A binder at this site must solve a mixed chemical problem: it has to cover exposed aromatic rings while accommodating the charged side chains around them, on both helices and loops. The target is a transcriptional repressor from Acidaminococcaceae, possibly a single domain of it, and the binder is a nanobody. All structures and outcomes here are computed predictions, and no binding has been measured.

Target sequence: MLTKEQLADFLHKNGYKATPQRLAVYECLAQTQEHPTAEMLYERLLPSYPSMSFSTVYKTMDMLHRLNLVKRINAGEESFRYDADTGAHEHICCTKCGRVEDLRLDLALVRKEAGSKSQYDVQSQELYLYGVCPACKMKK

Starting nanobody: EVQLVESGGGLVQAGGSLRLSCAASGSISSLNVMGWYRQAPGKQRVVVASINSGGGTWYSNSVKGRFTISRDNAKNTVYLQMNSLKPEDTAVYYCWLYNPGGSDYWGQGTQVTVSS

Computed backbone of the complex, before any changes:
């Protein structure tokens, strides 16, 4: 995760303005262990940033994801959740209740096979896992 | 390109109800978010409610319990049922659509006036 100064420098180097609103959205995400939606981020920001636009939060999250500064977690078709921790870990989503949990999986062999079969220098990956969480399995 | 056409605004007495509609057409992502903003005279435009393509809703605190957002995905139409209207709900109401990947779109607005 980046500091405010590191993020501002990264945005400038990539041709983006490091507006106070963009920095605030990232900071809000980076300070939580939850996997919030854009709506949750908006609500948390509004007390400190009353002029924050709902659209700005959505656009900022898309920008940060395109720049690989955040992970976008596909928790089904209803909404995206976000994680500022871009380290080597995966996510699993409960298809019943929408709970998102972290997993650490060793994907070295998968990356090696992908590089061998494609002849690409594989630089990144996203793994989406979906299932039924233990709590939801115990209900019926 | 996306076009948004609002309808259903008007004049109503305090305590009354109105239902707004917004029909969307054009290049709409299956994972879009639709919603309503409002702008009172001399104030900035603020979000009132949103609904994602799977039916998940969000409401500002000023309208929670009084307004209900809903959508018909087959028609790409979003609705705002406004009950227990107050004079402070007087504003131009704008339909909003966000396509993931960077674009948002706005309707032309529909006037809602709540008299005391």
């Amino acid at each position: 995760m980046l500091t405010k100064e590191q993020l501002a420098d990264f945005l400038h180097k990539n041709g983006y303005k490091a507006t106070p609103q963009r920095l605030a959205v990232y900071e809000c995400l980076a300070q939580t262990q939850e996997h919030p939606t854009a709506e949750m981020l908006y609500e948390r920001l509004l007390p400190s940033y009353p002029s924050m636009s709902f659209s700005t939060v959505y656009k900022t999250m898309d920008m940060l994801h395109r720049l690989n500064l955040v992970k976008r977690i596909n928790a089904g078709e209803e909404s995206f959740r976000y994680d500022a921790d871009t380290g080597a870990h995966e996510h699993i989503c409960c298809t019943k209740c929408g709970r998102v949990e972290d997993l650490r999986l060793d994907l070295a062999l998968v990356r090696k096979e992908a590089g061998s079969k494609s002849q690409y220098d594989v630089q990144s990956q996203e793994l989406y896992l979906y299932g039924v969480c233990p709590a939801c399995k115990m209900k019926k | 390109e996306v076009q948004l056409v609002e309808s259903g605004g008007g004049l109503v007495q305090a305590g009354g109800s109105l239902r707004l509609s917004c029909a969307a057409s054009g290049s709409i992502s299956s994972l879009n978010v639709m919603g309503w903003y409002r702008q009172a005279p001399g104030k900035q435009r603020v979000v009132v409610a949103s609904i994602n393509s799977g039916g998940g809703t969000w409401y500002s605190n000023s309208v929670k319990g009084r307004f209900t957002i809903s959508r018909d995905n087959a028609k790409n139409t979003v609705y705002l049922q406004m009950n227990s209207l107050k004079p402070e709900d007087t504003a131009v109401y704008y339909c909003w659509l966000y396509n993931p990947g960077g674009s948002d779109y706005w309707g032309q607005g529909t006037q809602v006036t709540v008299s005391s």

Each step edits the incumbent, the best nanobody so far, and is compared with it.

The first step puts aspartate in place of Ser50 in CDR2 and phenylalanine in place of Asp104 in CDR3. Ser50 rests against target Phe54, while Asp104 hydrogen-bonds to target Ser55 and forms a salt bridge with target Lys59. Predicted affinity decreases sharply, and no reliable pose emerges. A charge beside an aromatic ring and the loss of a salt bridge could each be costly, but their effects cannot be separated.

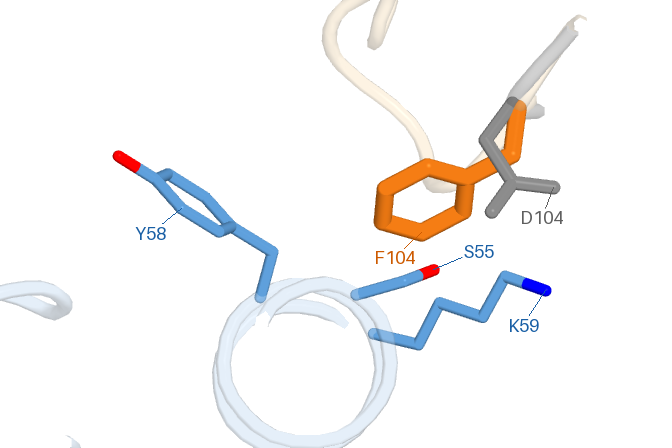
Phenylalanine (orange) in place of Asp104 (gray), overlaid on the incumbent's pose, with target Ser55, Tyr58 and Lys59 (blue). Only one of the repeated predictions is pictured each time, with dashes for its possible hydrogen bonds; a bond that most other predictions lack is treated as absent in the text.

Step two tries tyrosine in place of Leu31, a CDR1 residue lying against target Phe80. The predicted effect is strongly negative. The variant cannot be placed with confidence; perhaps the larger, more rigid ring does not fit where leucine does.

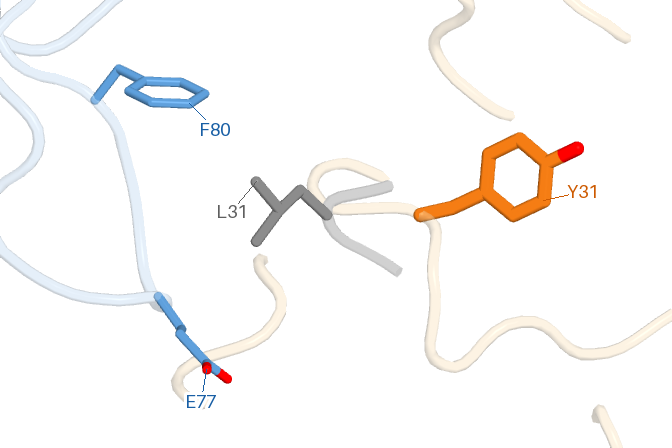
Tyrosine in place of Leu31, overlaid on the incumbent's pose, with target Glu77 and Phe80.

Next comes phenylalanine in place of Tyr98 in CDR3. The tyrosine contacts target Tyr58 and Asp62 and hydrogen-bonds to the latter. Predicted affinity decreases, and the pose is uncertain. Since only the hydroxyl is removed, its bond to the carboxylate probably matters.

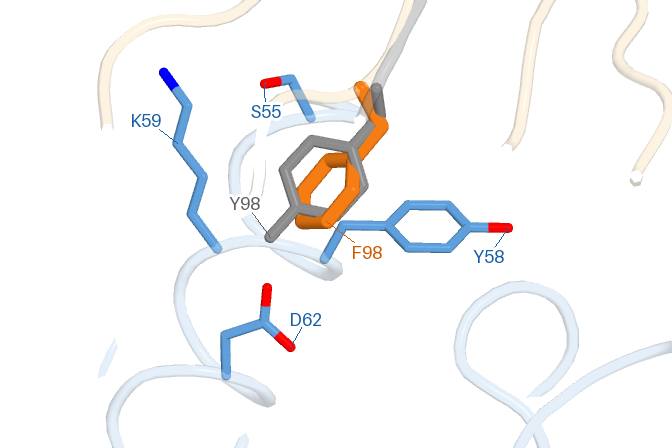
Phenylalanine in place of Tyr98, overlaid on the incumbent's pose, with target Tyr58, Lys59 and Asp62.

Step four puts glutamine in place of Tyr98, at the same contact with target Tyr58 and Asp62. The modelled interface deteriorates greatly, leaving no dependable pose. Glutamine can donate hydrogen bonds, so the larger loss suggests that the ring's packing and reach also count.

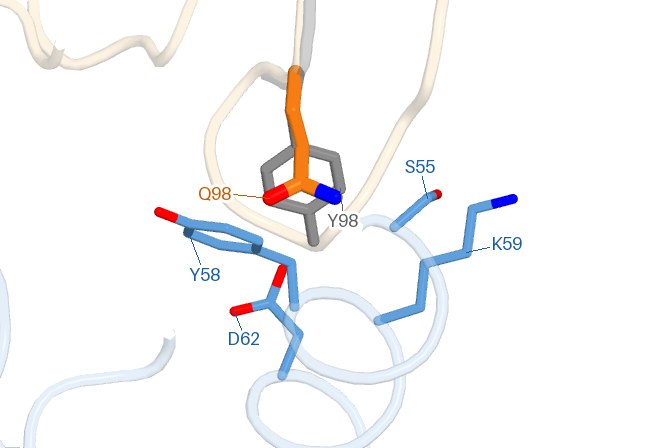
Glutamine in place of Tyr98, overlaid on the incumbent's pose, with target Tyr58, Lys59 and Asp62.

Step five introduces phenylalanine in place of Trp96, which sits in CDR3 against target Phe54, Ser55 and Tyr58. The edit is predicted to be highly deleterious. New contacts cannot be assigned, but a single ring may be too small to span this helical patch.

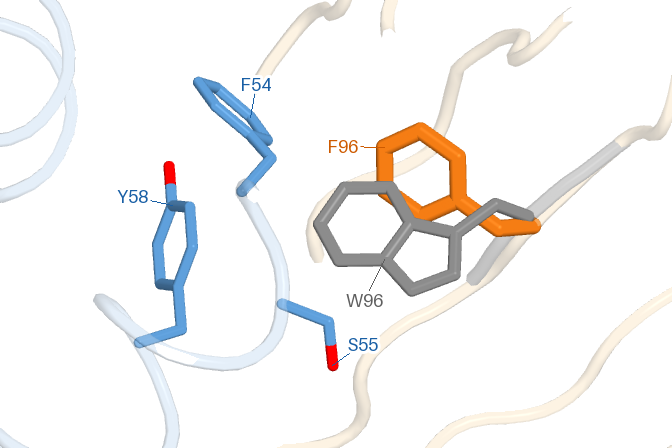
Phenylalanine in place of Trp96, overlaid on the incumbent's pose, with target Phe54, Ser55 and Tyr58.

The sixth step tests histidine in place of Trp58. This CDR2 tryptophan lies against target Glu39, Tyr42, Glu43 and Phe54 and hydrogen-bonds to Glu43. Predicted affinity decreases steeply, with no trustworthy pose. Histidine retains a ring NH but probably covers too little surface.

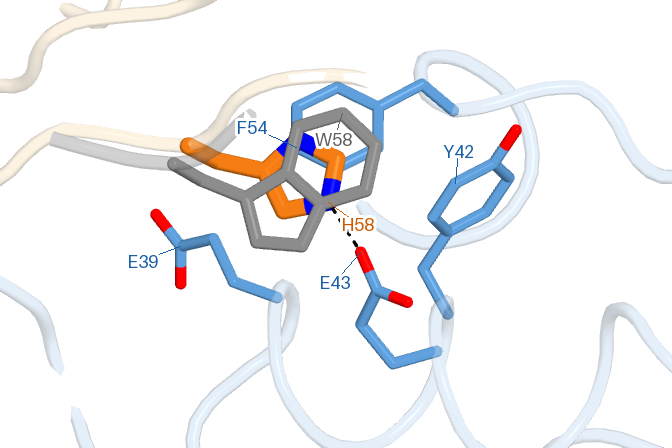
Histidine in place of Trp58, with target Glu39, Tyr42, Glu43 and Phe54.

Step seven puts serine in place of Gly102, a CDR3 residue that only grazes target Lys59 and Asp62. The edit is predicted to be neutral and is not kept. The serine brushes Asp62, while binder Tyr98 shifts its packing from target Asp62 to Lys59, apparently an even exchange.

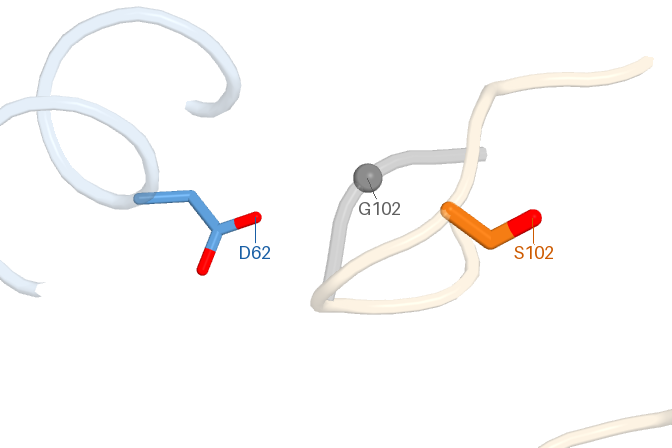
Serine in place of Gly102, with target Asp62.

Step eight combines tyrosine in place of Ser50, beside target Phe54, with leucine in place of Tyr98, the partner of target Tyr58 and Asp62. The modelled interface deteriorates severely, and the pose is unresolved. Leucine lacks both ring and hydroxyl, and the new tyrosine may crowd Phe54; either could be responsible.

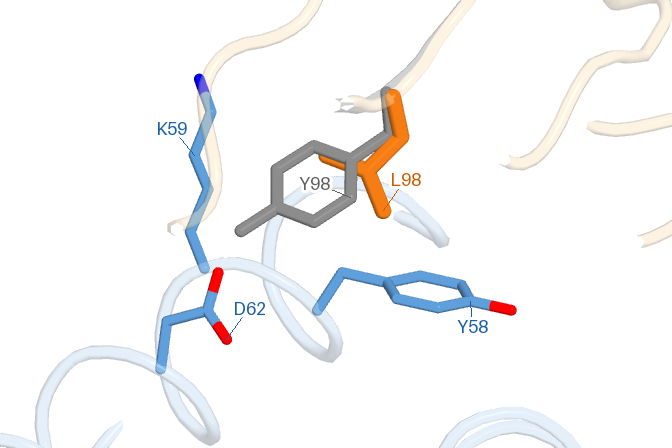
Leucine in place of Tyr98, overlaid on the incumbent's pose, with target Tyr58, Lys59 and Asp62.

The ninth step tries serine in place of Gly54, which makes marginal contact from CDR2 with target Glu78. Predicted affinity is essentially unchanged, so the glycine stays. The serine rests on target Glu77, a loop contact that seems to add little.

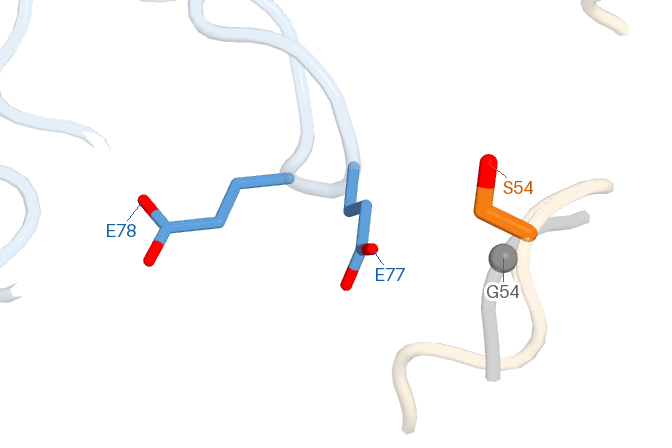
Serine in place of Gly54, with target Glu77 and Glu78.

Step ten sets arginine in place of Trp58, against target Glu39, Tyr42, Glu43 and Phe54. The predicted effect is large and negative, and the binder has no well-defined position. Although the glutamates might attract arginine, charge appears to be no substitute for the broad indole ring.

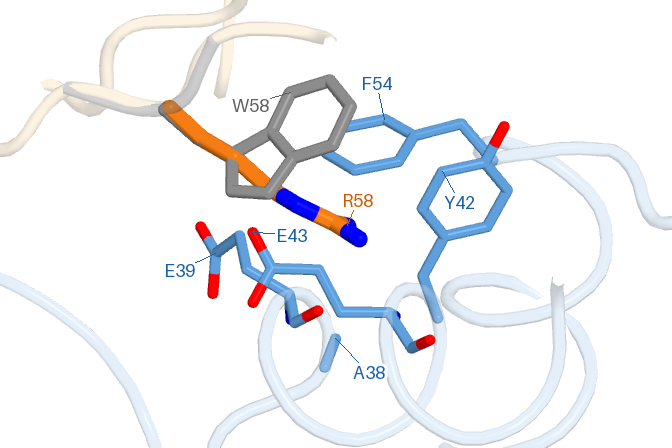
Arginine in place of Trp58, overlaid on the incumbent's pose, with target Glu39, Tyr42, Glu43 and Phe54.

Step eleven pairs serine in place of Asn52 in CDR2 with histidine in place of Pro100 in CDR3. The asparagine leans on target Glu78, and the proline scarcely reaches target Asp62. Predicted affinity increases greatly, and both edits enter the incumbent. Ser52 only skims target Glu78 and Ser79, whereas His100 fits against target Tyr58, Asp62 and Phe80 and hydrogen-bonds to Asp62. A polar ring plausibly suits this aromatic and acidic patch, but the gain cannot be assigned to either edit alone.

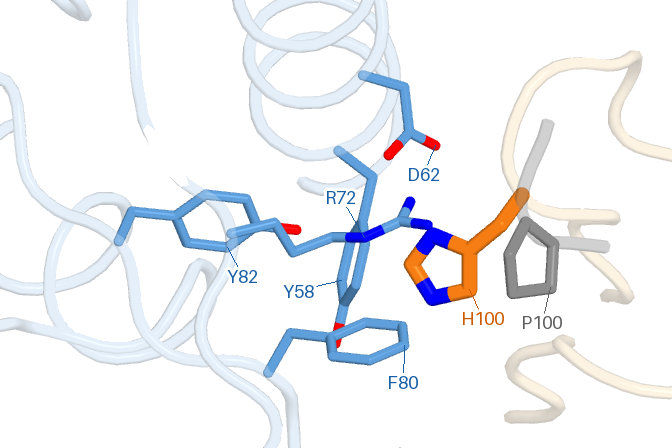
Histidine in place of Pro100, with target Tyr58, Asp62 and Phe80.

Step twelve introduces lysine in place of Trp58, on the patch around target Tyr42, and tyrosine in place of Gly101, whose CDR3 backbone hydrogen-bonds to target Asp62. Together they are predicted to be strongly deleterious, and no clear pose results. Loss of the indole may suffice to explain this, though added bulk in CDR3 could contribute.

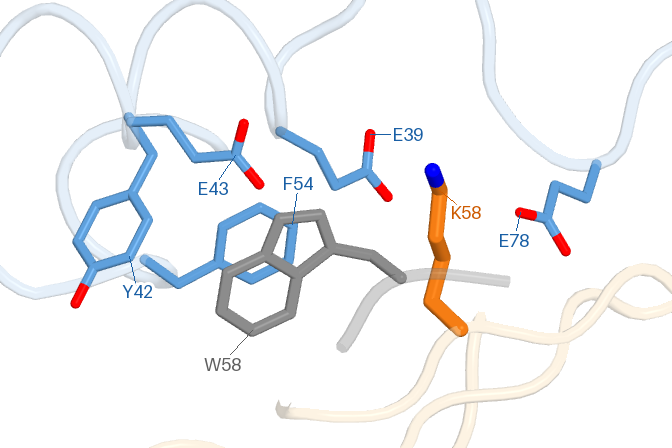
Lysine in place of Trp58, with target Glu39, Tyr42, Glu43 and Phe54.

Next is tryptophan in place of Gly101, the backbone partner of target Asp62. The modelled interface deteriorates sharply. The tryptophan contacts target Asp62 and Arg66, but the backbone hydrogen bond is gone. Glycine's small size or flexibility probably lets the loop make that bond.

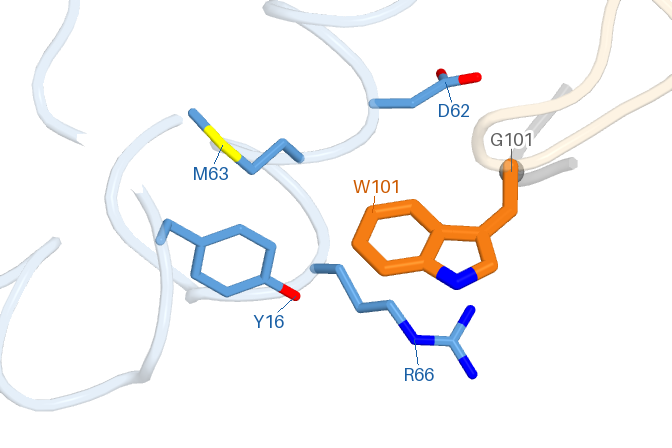
Tryptophan in place of Gly101, with target Tyr16, Asp62, Met63 and Arg66.

Step fourteen tests arginine in place of His100, which touches target Tyr58 and Phe80 and hydrogen-bonds to target Asp62. The modelled interface improves, and this variant becomes the incumbent. Arginine keeps both aromatic contacts, forms a salt bridge with Asp62 and hydrogen-bonds to target Tyr82. Its reach and charge seem to outweigh any repulsion from nearby target Arg72. Contacts gained elsewhere may also help: binder Leu31 meets target Glu78, binder Ser53 hydrogen-bonds to that glutamate, and binder Ser52 bonds to the backbone of target Glu77.

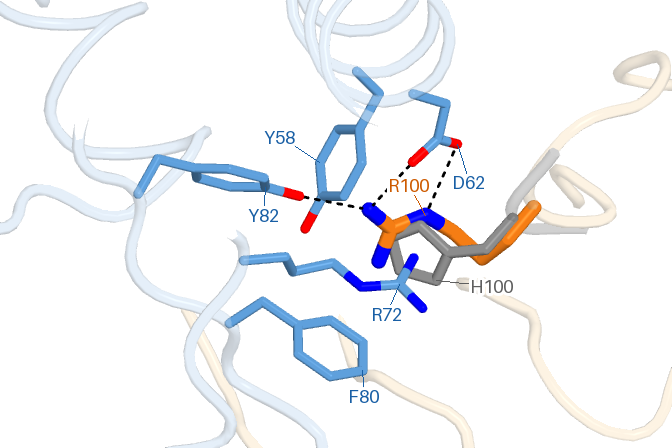
Arginine in place of His100, with target Tyr58, Asp62, Arg72, Phe80 and Tyr82.

Step fifteen combines tryptophan in place of Gly54, whose backbone now hydrogen-bonds to target Glu78, with aspartate in place of Trp58, on the patch around target Tyr42. Predicted affinity decreases greatly, and the binder cannot be positioned reliably. Aspartate gives up the indole and may repel target Glu39 and Glu43, while the new tryptophan could distort CDR2.

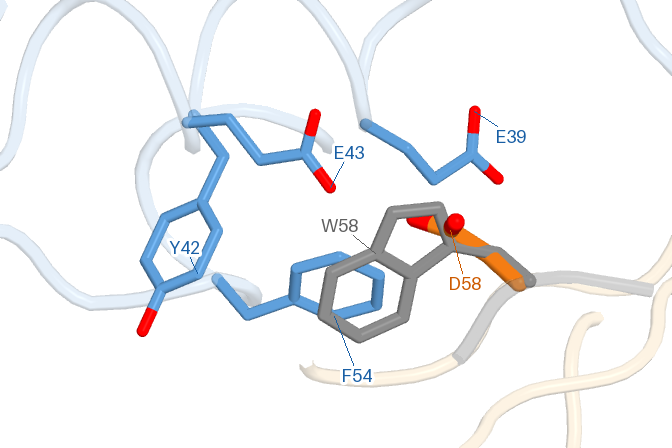
Aspartate in place of Trp58, overlaid on the incumbent's pose, with target Glu39, Tyr42, Glu43 and Phe54.

Step sixteen puts alanine in place of Ser30, a CDR1 residue in faint contact with target Glu78. The predicted effect is negligible, and the incumbent stands. Alanine makes equally little contact, suggesting that the hydroxyl is dispensable.

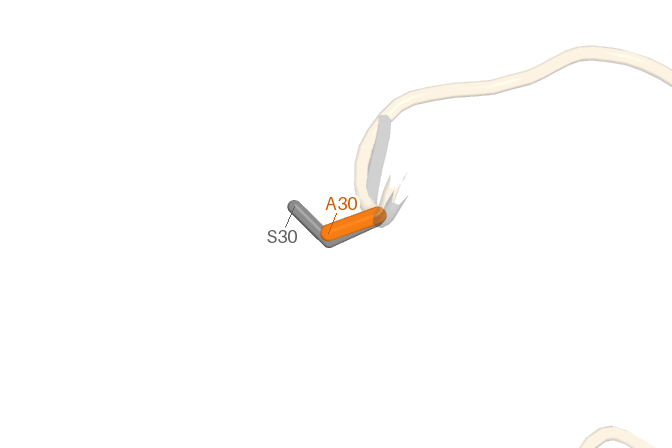
Alanine in place of Ser30, with no target residue near enough to draw.

Step seventeen tries lysine in place of Gly55, which just reaches target Glu77 from CDR2. This is predicted to be neutral and is not carried forward. Lysine likewise only grazes Glu77 and forms no salt bridge, probably remaining in solvent.

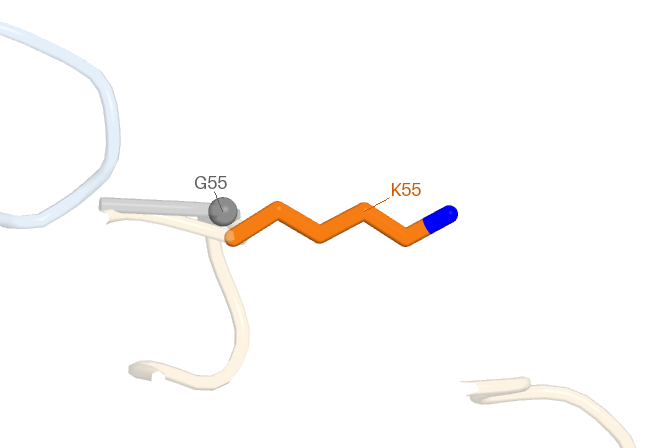
Lysine in place of Gly55, with no target residue near enough to draw.

The best design overall carries serine in place of Asn52 and arginine in place of Pro100. Its modelled interface is much improved over the start and is predicted with moderate confidence.

Final nanobody: EVQLVESGGGLVQAGGSLRLSCAASGSISSLNVMGWYRQAPGKQRVVVASISSGGGTWYSNSVKGRFTISRDNAKNTVYLQMNSLKPEDTAVYYCWLYNRGGSDYWGQGTQVTVSS

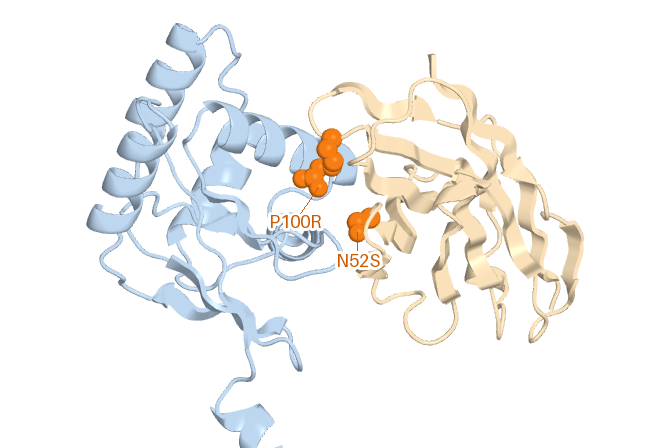
The final complex, with the target pale blue, the binder pale orange and the side chains that differ from the start as orange spheres.

The predictions favor a binder with an aromatic core: Trp58 on the patch around target Tyr42 and Glu43, Trp96 across target Phe54 and Tyr58, and Tyr98 offering its ring to target Tyr58 and its hydroxyl to target Asp62. At binder position 100 they favor a side chain that lies against target Tyr58 and Phe80 while bonding to Asp62, with arginine ahead of histidine. They also favor keeping binder Leu31 against target Phe80 and binder Gly101 for its backbone bond to the same aspartate. The binder's small Ser50 and acidic Asp104 appear worth retaining, although each is changed only alongside another edit.

The predictions disfavor smaller or charged replacements for the core aromatics, and bulky rings at binder positions 31 and 101. The single edits at peripheral binder positions 30, 54, 55 and 102 are tolerated but bring no predicted gain.